# Side-chain replacements in a minibinder against an IrrE N-terminal-like domain

The target was an IrrE N-terminal-like domain-containing protein from Betaproteobacteria.

Target sequence: MPSGPGYRTRTDGIIVPPRSKDNIAANAAVLREFLRLQDRPYFPVVEVYEALDLLYEGARFEVLEMEEMGNDHGRTYPDKNLIFIREDVYEKACKGEARDRFTMCHELGHLMMHRGVALSRIDPRNPPKIYRNSEWQADTFASHLLMPSSLIARCRSPLPVTTDFGVSIDAALARWGDMNKA

Starting binder, the first template: MTKKELAKKATKKYAEENGISESRAKKLEKLIIELLELSDAESPEAIEDYVRDFIESYLQLQQ

In silico complex, binder last:
């Protein structure tokens, strides 16, 4: 079963310019290099959110109540330099919960990669190629940001990946499988 | 001095040397202190090197 917990359908997003996995991974690597985390498994997403203005002048995030966010765990408006995170997601991410940390990395991917994009919602009956799907791109960014290929290659098995990188077993297995196919 | 105090002092020094505004230097200081706990830097010299290298990386990102 090639799905993990928390994944949404590939048709929820917008159509964006295409990006390869390698391009997305390179974007994630640039961020880690700036933070001097290229050799550290754990990505401190909450601390990075507190410094979004250093990445993009004027960028910020706001934590919104469950009533305001409804079923949306996060929302990103890249051209406004603004991320919204649902309050329970933020609280769990602060406690180190893997899914919620992934969600915050996902939204950061939108902030970094989806600027200046015309709003063109995906039609579920006629979906674009996956590499033009905004949600696939943001998921791929979060996965490579949390689990850089250079560091995962040093692991001998997927189990230490969960604890050292602060990711779920499903996310670790997906990245592990992805690396071992090539 | 504590690791936090050493990092604050070093951040002020290197931010001023590189023309980084006081407002931006405060933001860098907070981030550096938070990430310092994930680093191996323990001695005063290692902490100063960590801060200098961090600010150099920041400046490269701004290009």
């Amino acid at each position: 079963m090639p799905s993990g917990p928390g994944y949404r359908t590939r048709t929820d997003g917008i159509i964006v310019p295409p990006r390869s996995k390698d391009n997305i991974a390179a974007n994630a690597a640039v961020l880690r290099e700036f933070l001097r985390l290229q050799d550290r498994p754990y990505f401190p997403v909450v601390e990075v959110y507190e410094a979004l203005d250093l990445l993009y002048e004027g960028a910020r995030f706001e934590v919104l109540e469950m009533e305001e966010m409804g079923n949306d765990h996060g929302r990103t408006y890249p051209d406004k330099n603004l991320i919204f995170i649902r309050e329970d997601v933020y609280e769990k991410a602060c406690k180190g919960e893997a899914r919620d940390r992934f969600t915050m990395c996902h939204e950061l991917g939108h902030l970094m990669m989806h600027r200046g994009v015309a709003l063109s919602r995906i039609d579920p009956r006629n979906p674009p190629k996956i590499y033009r799907n905004s949600e696939w791109q943001a998921d791929t960014f979060a996965s490579h940001l949390l689990m850089p290929s250079s560091l995962i290659a040093r692991c001998r098995s997927p189990l230490p990946v969960t604890t050292d990188f602060g990711v779920s077993i499903d996310a670790a297995l997906a990245r592990w499988g992805d690396m071992n196919k090539a | 001095m504590t690791k936090k105090e050493l990092a604050k002092k070093a951040t002020k020094k290197y931010a001023e040397e590189n023309g980084i505004s006081e407002s931006r230097a405060k933001k860098l200081e907070k981030l550096i202190i938070e990430l310092l706990e994930l680093s191996d830097a323990e001695s005063p010299e290692a902490i100063e090197d960590y801060v200098r290298d961090f600010i150099e990386s920041y400046l490269q990102l701004q290009q």

All structures and binding changes here were computed by a model that assesses predicted interfaces, and none was measured.

1. With L31F, L35F and Y58T, predicted affinity was far lower, and the template was kept. Binder Leu31 had packed against target Ala51 and Leu54, binder Leu35 against target Leu35 and Pro44, and binder Tyr58 against target Phe34 and Leu54. The design could not be placed reliably, but the phenylalanines may have crowded this hydrophobic surface while threonine left a gap.

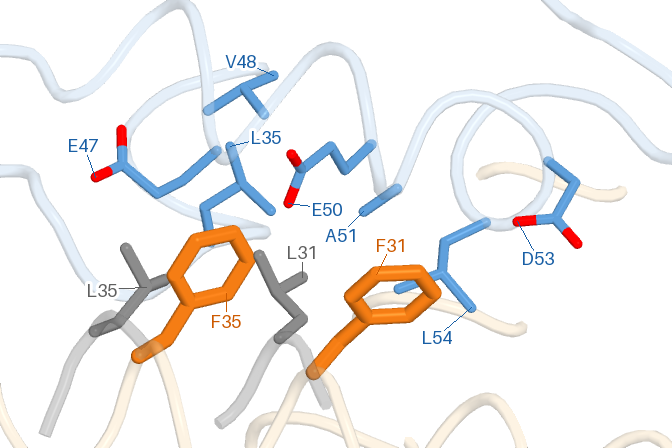
L31F and L35F near target Leu35, Ala51 and Leu54, with old side chains gray, new ones orange and target residues blue. Here and below, any dashes link polar atoms that lie close in one sampled model; the text counts only contacts that most of the models share.

2. L28H, E34Y, L38H and S39T were predicted to impair binding severely, leaving no dependable pose. Binder Glu34 had rested against target Glu47, and binder Ser39 only grazed target Arg40. Binder Leu28 and Leu38 had covered target Leu54 and Pro44, respectively, nonpolar partners that probably suit leucine better than histidine.

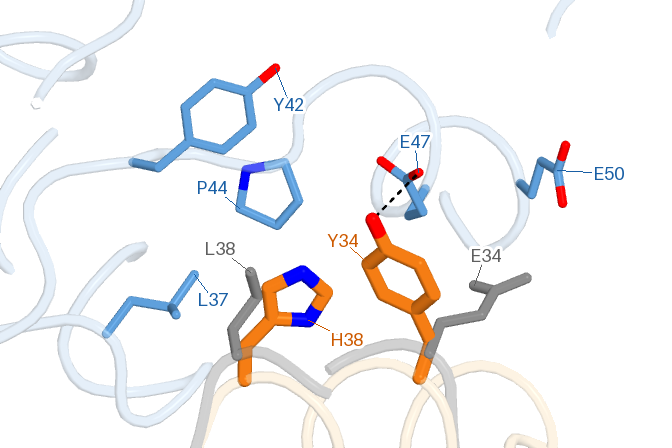
E34Y and L38H beside target Leu37, Pro44 and Glu47.

3. The calculation strongly disfavored L31F with S57Y. Aromatic rings replaced the binder leucine lying on target Ala51 and Leu54 and the small serine touching target Phe34. The binding mode became uncertain, and excess bulk at either site was a plausible cause.

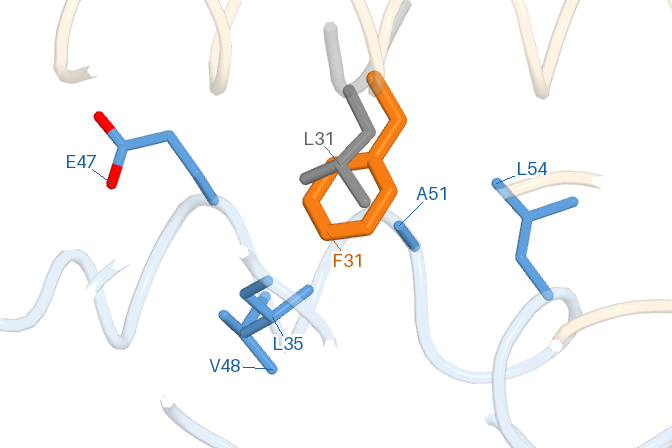
L31F near target Glu47, Ala51 and Leu54.

4. D40W, D53W and L61V sent computed binding sharply down, with no trustworthy complex. Binder Asp40, in a loop, and Asp53, in helix 3, had formed salt bridges with target Arg40 and Arg36, respectively, which neutral tryptophan cannot do. Valine also shortened the binder side chain that had reached target Phe34.

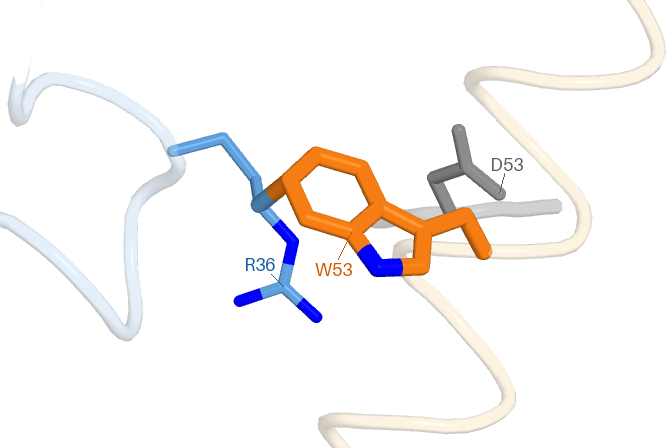
D53W beside target Arg36.

5. K27H and Y58N were predicted to weaken binding greatly, and the pose was unresolved. Binder Lys27 had lain along target Asp53 and Leu54, pairing its charge with the aspartate. Histidine is shorter and mostly neutral, and asparagine probably could not cover target Phe34 and Leu54 as the tyrosine had.

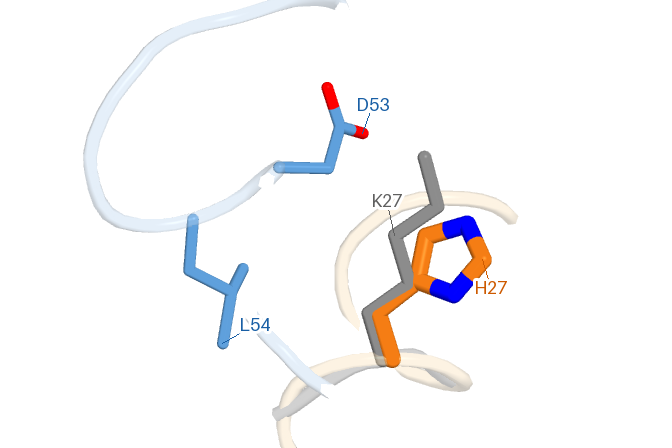
K27H, laid onto the template's pose, beside target Asp53 and Leu54.

6. For K27I, E34Q, D40S and L61D, predicted affinity was much lower, with no reliable placement. Glutamine removed a binder charge close to target Glu50, but the design also gave up the side chains that formed salt bridges with target Asp53 and Arg40. Aspartate put a charge where leucine had met target Phe34. Any of these could have contributed.

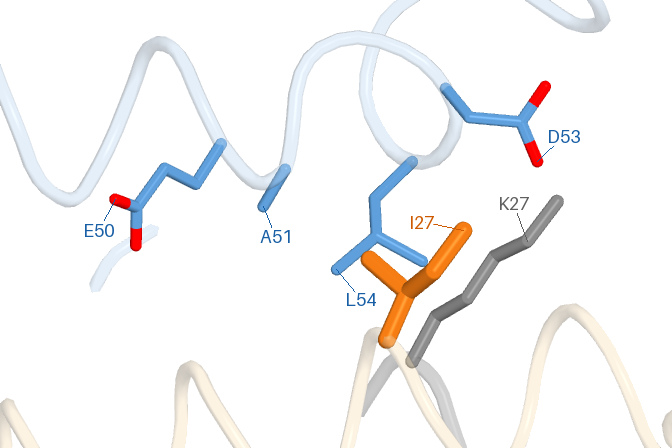
K27I near target Glu50, Asp53 and Leu54.

7. F54E with L61Y was disfavored by the calculation, so the starting binder remained the template. Binder Phe54 had nestled against target Phe34, Leu35 and Arg36, and binder Leu61 against the same phenylalanine. The new pose was uncertain, but glutamate was likely a poor substitute for a ring on this largely nonpolar patch.

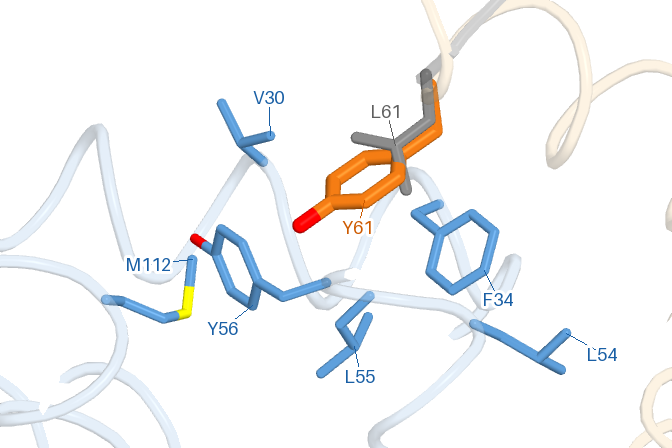
L61Y near target Phe34, Leu54 and Leu55.

8. With Y50W and D53S, computed binding went up substantially, and this design became the template. Binder Tyr50 had scarcely reached target Arg36, whereas Trp50 packed against it and hydrogen-bonded to it through the binder backbone. Binder Ser53 traded the aspartate's salt bridge for backbone and side-chain hydrogen bonds to that arginine. Binder Leu35 and Leu38 also gained contact with target Leu37. A broad ring and a small polar neighbor apparently suited Arg36 as a pair.

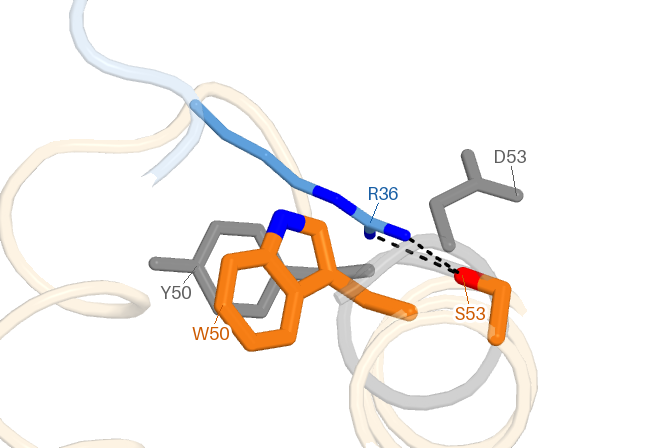
Y50W and D53S around target Arg36.

9. D40E, W50F and S53D were predicted to impair binding and were dropped. Binder Glu40 kept the salt bridge to target Arg40. Binder Phe50 still touched target Arg36 but lacked the backbone hydrogen bond, binder Asp53 held that arginine through its backbone alone, and binder Phe54 lost contact with it. A looser hold on Arg36 may have been responsible, despite a new hydrogen bond from binder Ser57.

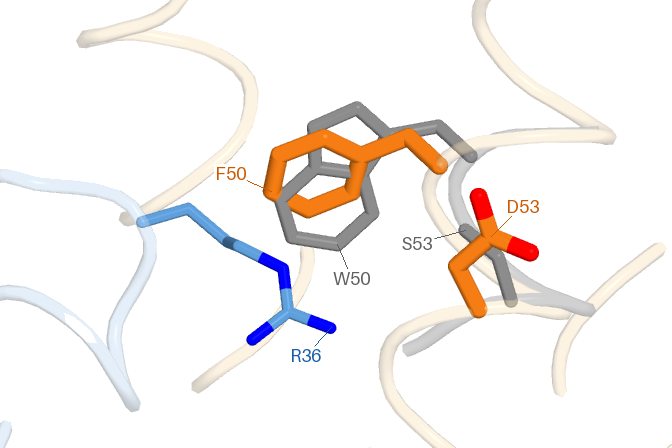
W50F and S53D around target Arg36.

10. Predicted affinity was lower for E34H, L38E and D40E, and the template stood. Histidine relieved the like-charge pairing with target Glu47. However, binder Glu38 lost the leucine's packing on target Leu37 and Pro44, and binder Glu40 made no lasting contact. Since Glu40 had kept its salt bridge in design 9, its behavior seemed to depend on its neighbors.

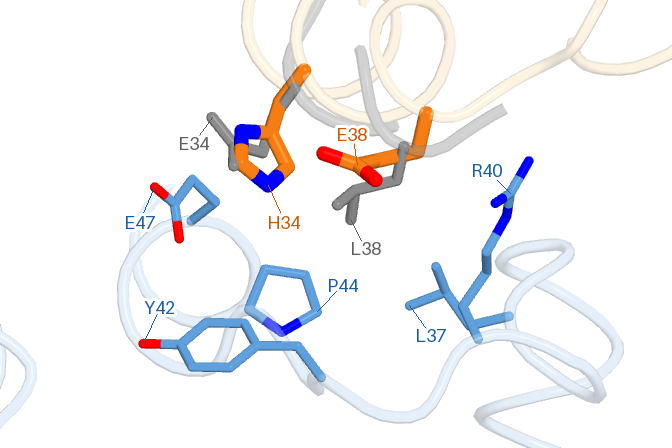
E34H and L38E near target Leu37, Arg40, Pro44 and Glu47.

11. R24M, E34R and L38F were predicted to weaken binding, leaving the template unchanged. Binder Arg34 formed a salt bridge with target Glu47, and binder Phe38 extended its packing to target Arg40 and Tyr42. Binder Met24 still touched target Leu54 but lost the arginine's bonds to target Glu57 and the Asp53 backbone. Binder Lys27 slipped off Leu54 and Trp50 lost its hydrogen bond, so the local gains may have been offset elsewhere.

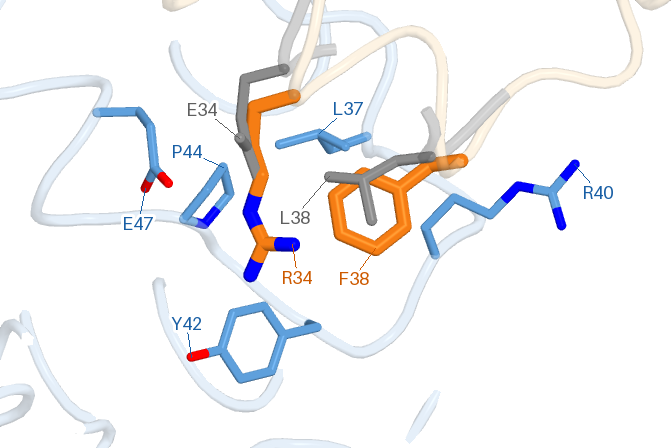
E34R and L38F near target Arg40, Tyr42, Pro44 and Glu47.

12. The calculation favored R24E, E34R and W50F, and all three passed into the new template. Binder Arg34 again turned repulsion from target Glu47 into a salt bridge, while binder Leu38 gained contact with target Tyr42 and binder Leu31 with Glu47. Binder Glu24 and Phe50 kept their packing but lost their polar bonds. Charge matching plausibly helped, although design 11 showed that it did not guarantee a gain.

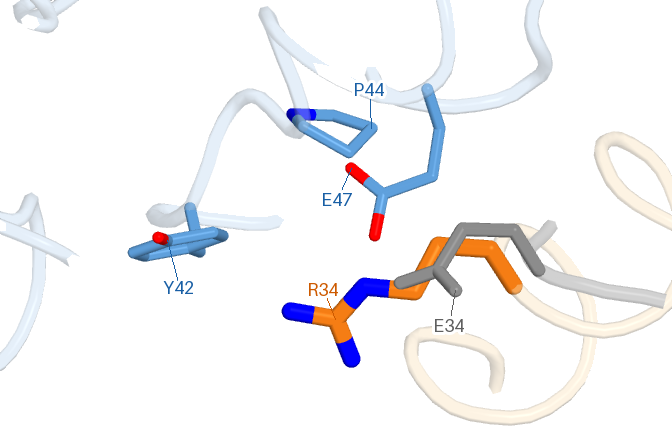
E34R beside target Tyr42, Pro44 and Glu47.

13. Computed binding went far down with F54E and S57I, and no convincing pose emerged. As in design 7, glutamate displaced the binder ring lying on target Phe34, Leu35 and Arg36. Isoleucine also removed the hydroxyl through which binder Ser57 had bonded to Arg36. The recurrence suggested that binder Phe54 was an anchor, though it was never replaced alone.

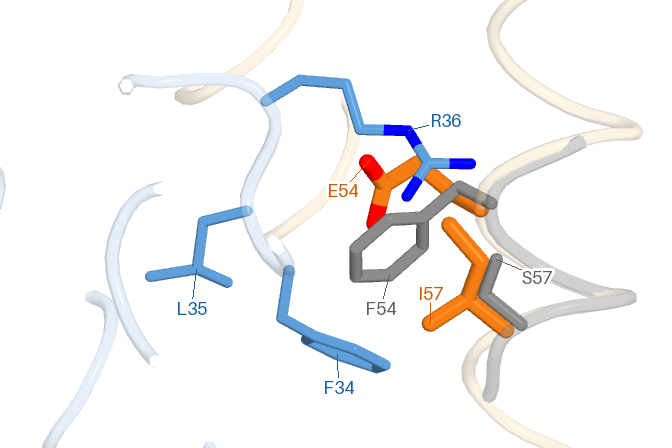
F54E and S57I, laid onto the template's pose, near target Phe34, Leu35 and Arg36.

14. K27R, L38F, S39P and Q62H were heavily disfavored by the calculation. Binder Arg27 kept the salt bridge to target Asp53, and binder His62 kept a hydrogen bond to the target Leu54 backbone. Binder Phe38 touched target Arg40 and Tyr42 but lost Leu37, Pro44 and its backbone bond to Arg40. The adjacent proline may have distorted the binder loop, and the two chains' Leu35 residues also parted.

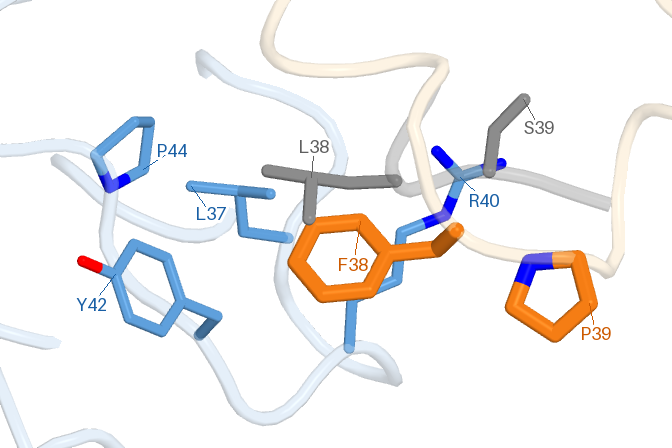
L38F and S39P near target Leu37, Arg40, Tyr42 and Pro44.

15. L35F and Y58W gave a much lower predicted affinity and no reliable structure. Binder Leu35 had fitted against target Leu35 and Leu37, and binder Tyr58 against target Leu54. Both replacements added hydrophobic bulk, for which there may have been no room.

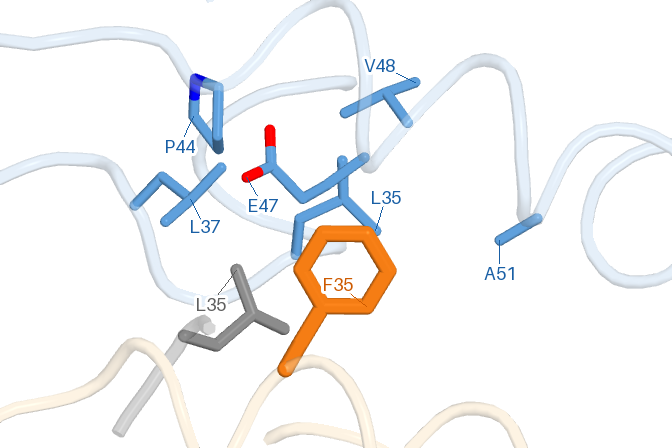
L35F near target Leu35, Leu37 and Pro44.

16. L31Y, R34K, S53I and S57P were predicted to impair binding drastically, so the template stayed. The pose was too uncertain to interpret. Lysine preserved the charge facing target Glu47, but tyrosine enlarged the binder residue on target Ala51. Both binder serines that bonded to target Arg36 were gone, and proline probably disrupted helix 3.

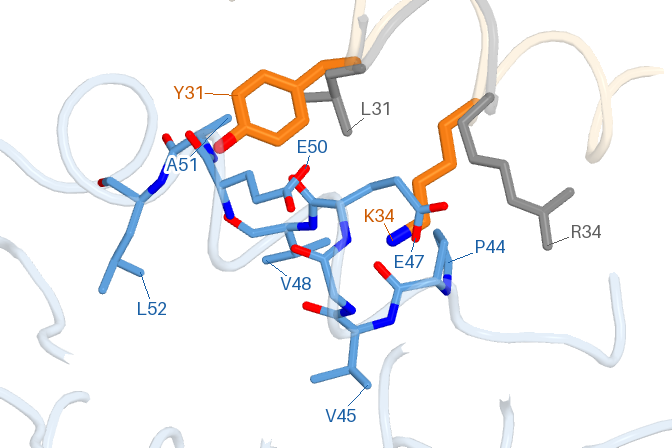
L31Y and R34K, laid onto the template's pose, near target Pro44, Glu47 and Ala51.

17. F50W, S57D, Q60E and L61R were predicted to strengthen binding and were retained. Binder Trp50 regained its backbone hydrogen bond to target Arg36, and binder Asp57 formed a salt bridge where serine had made a hydrogen bond. Binder Arg61 preserved the leucine's packing on target Phe34 and Leu55 and added a hydrogen bond to the Leu55 backbone. Binder position 60 stayed clear of the target. The added polar bonds may together explain the gain.

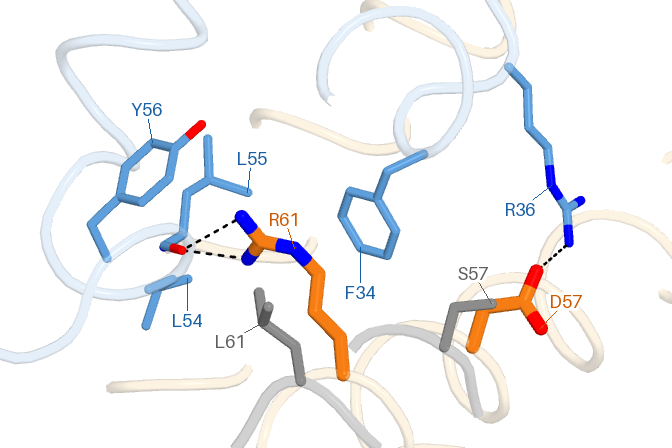
S57D and L61R near target Phe34, Arg36 and Leu55.

Design 17 was the best overall, with a confidently modelled interface and far higher predicted affinity than the starting binder. It carried R24E, E34R, Y50W, D53S, S57D, Q60E and L61R.

Final sequence: MTKKELAKKATKKYAEENGISESEAKKLEKLIIRLLELSDAESPEAIEDWVRSFIEDYLERQQ

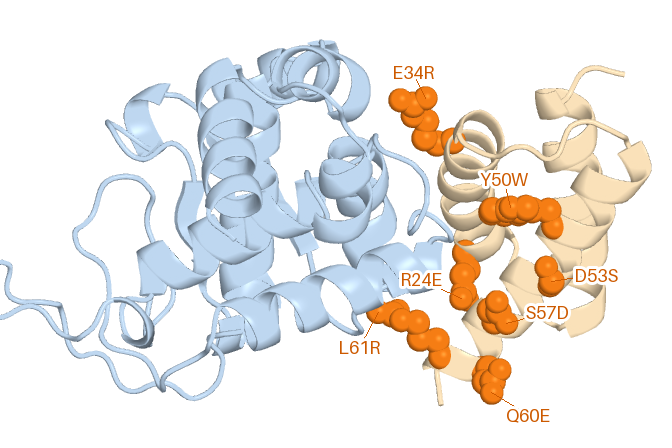
The final complex, with the target pale blue, the binder pale orange and side chains differing from the start as orange spheres.

The predictions favored a snug hydrophobic center on this target, although every design combined replacements, so single-position preferences remain inferences. Binder leucines 28, 31, 35 and 38 covered target Leu54, Ala51, Leu35, Leu37 and Pro44, while binder Phe54 and Tyr58 met target Phe34.

Around that center, the calculation favored matched polar partners. Target Arg36 was best served by tryptophan at binder position 50, serine at 53 and aspartate at 57. Binder Lys27, Arg34 and Asp40 complemented target Asp53, Glu47 and Arg40, respectively, and binder Arg61 combined packing with a bond to the target backbone.

The predictions argued against aromatic rings at binder positions 31, 35 and 38, glutamate at 38 or 54, small polar residues at 58, loss of the positive charge at 27, and proline at 39 or 57.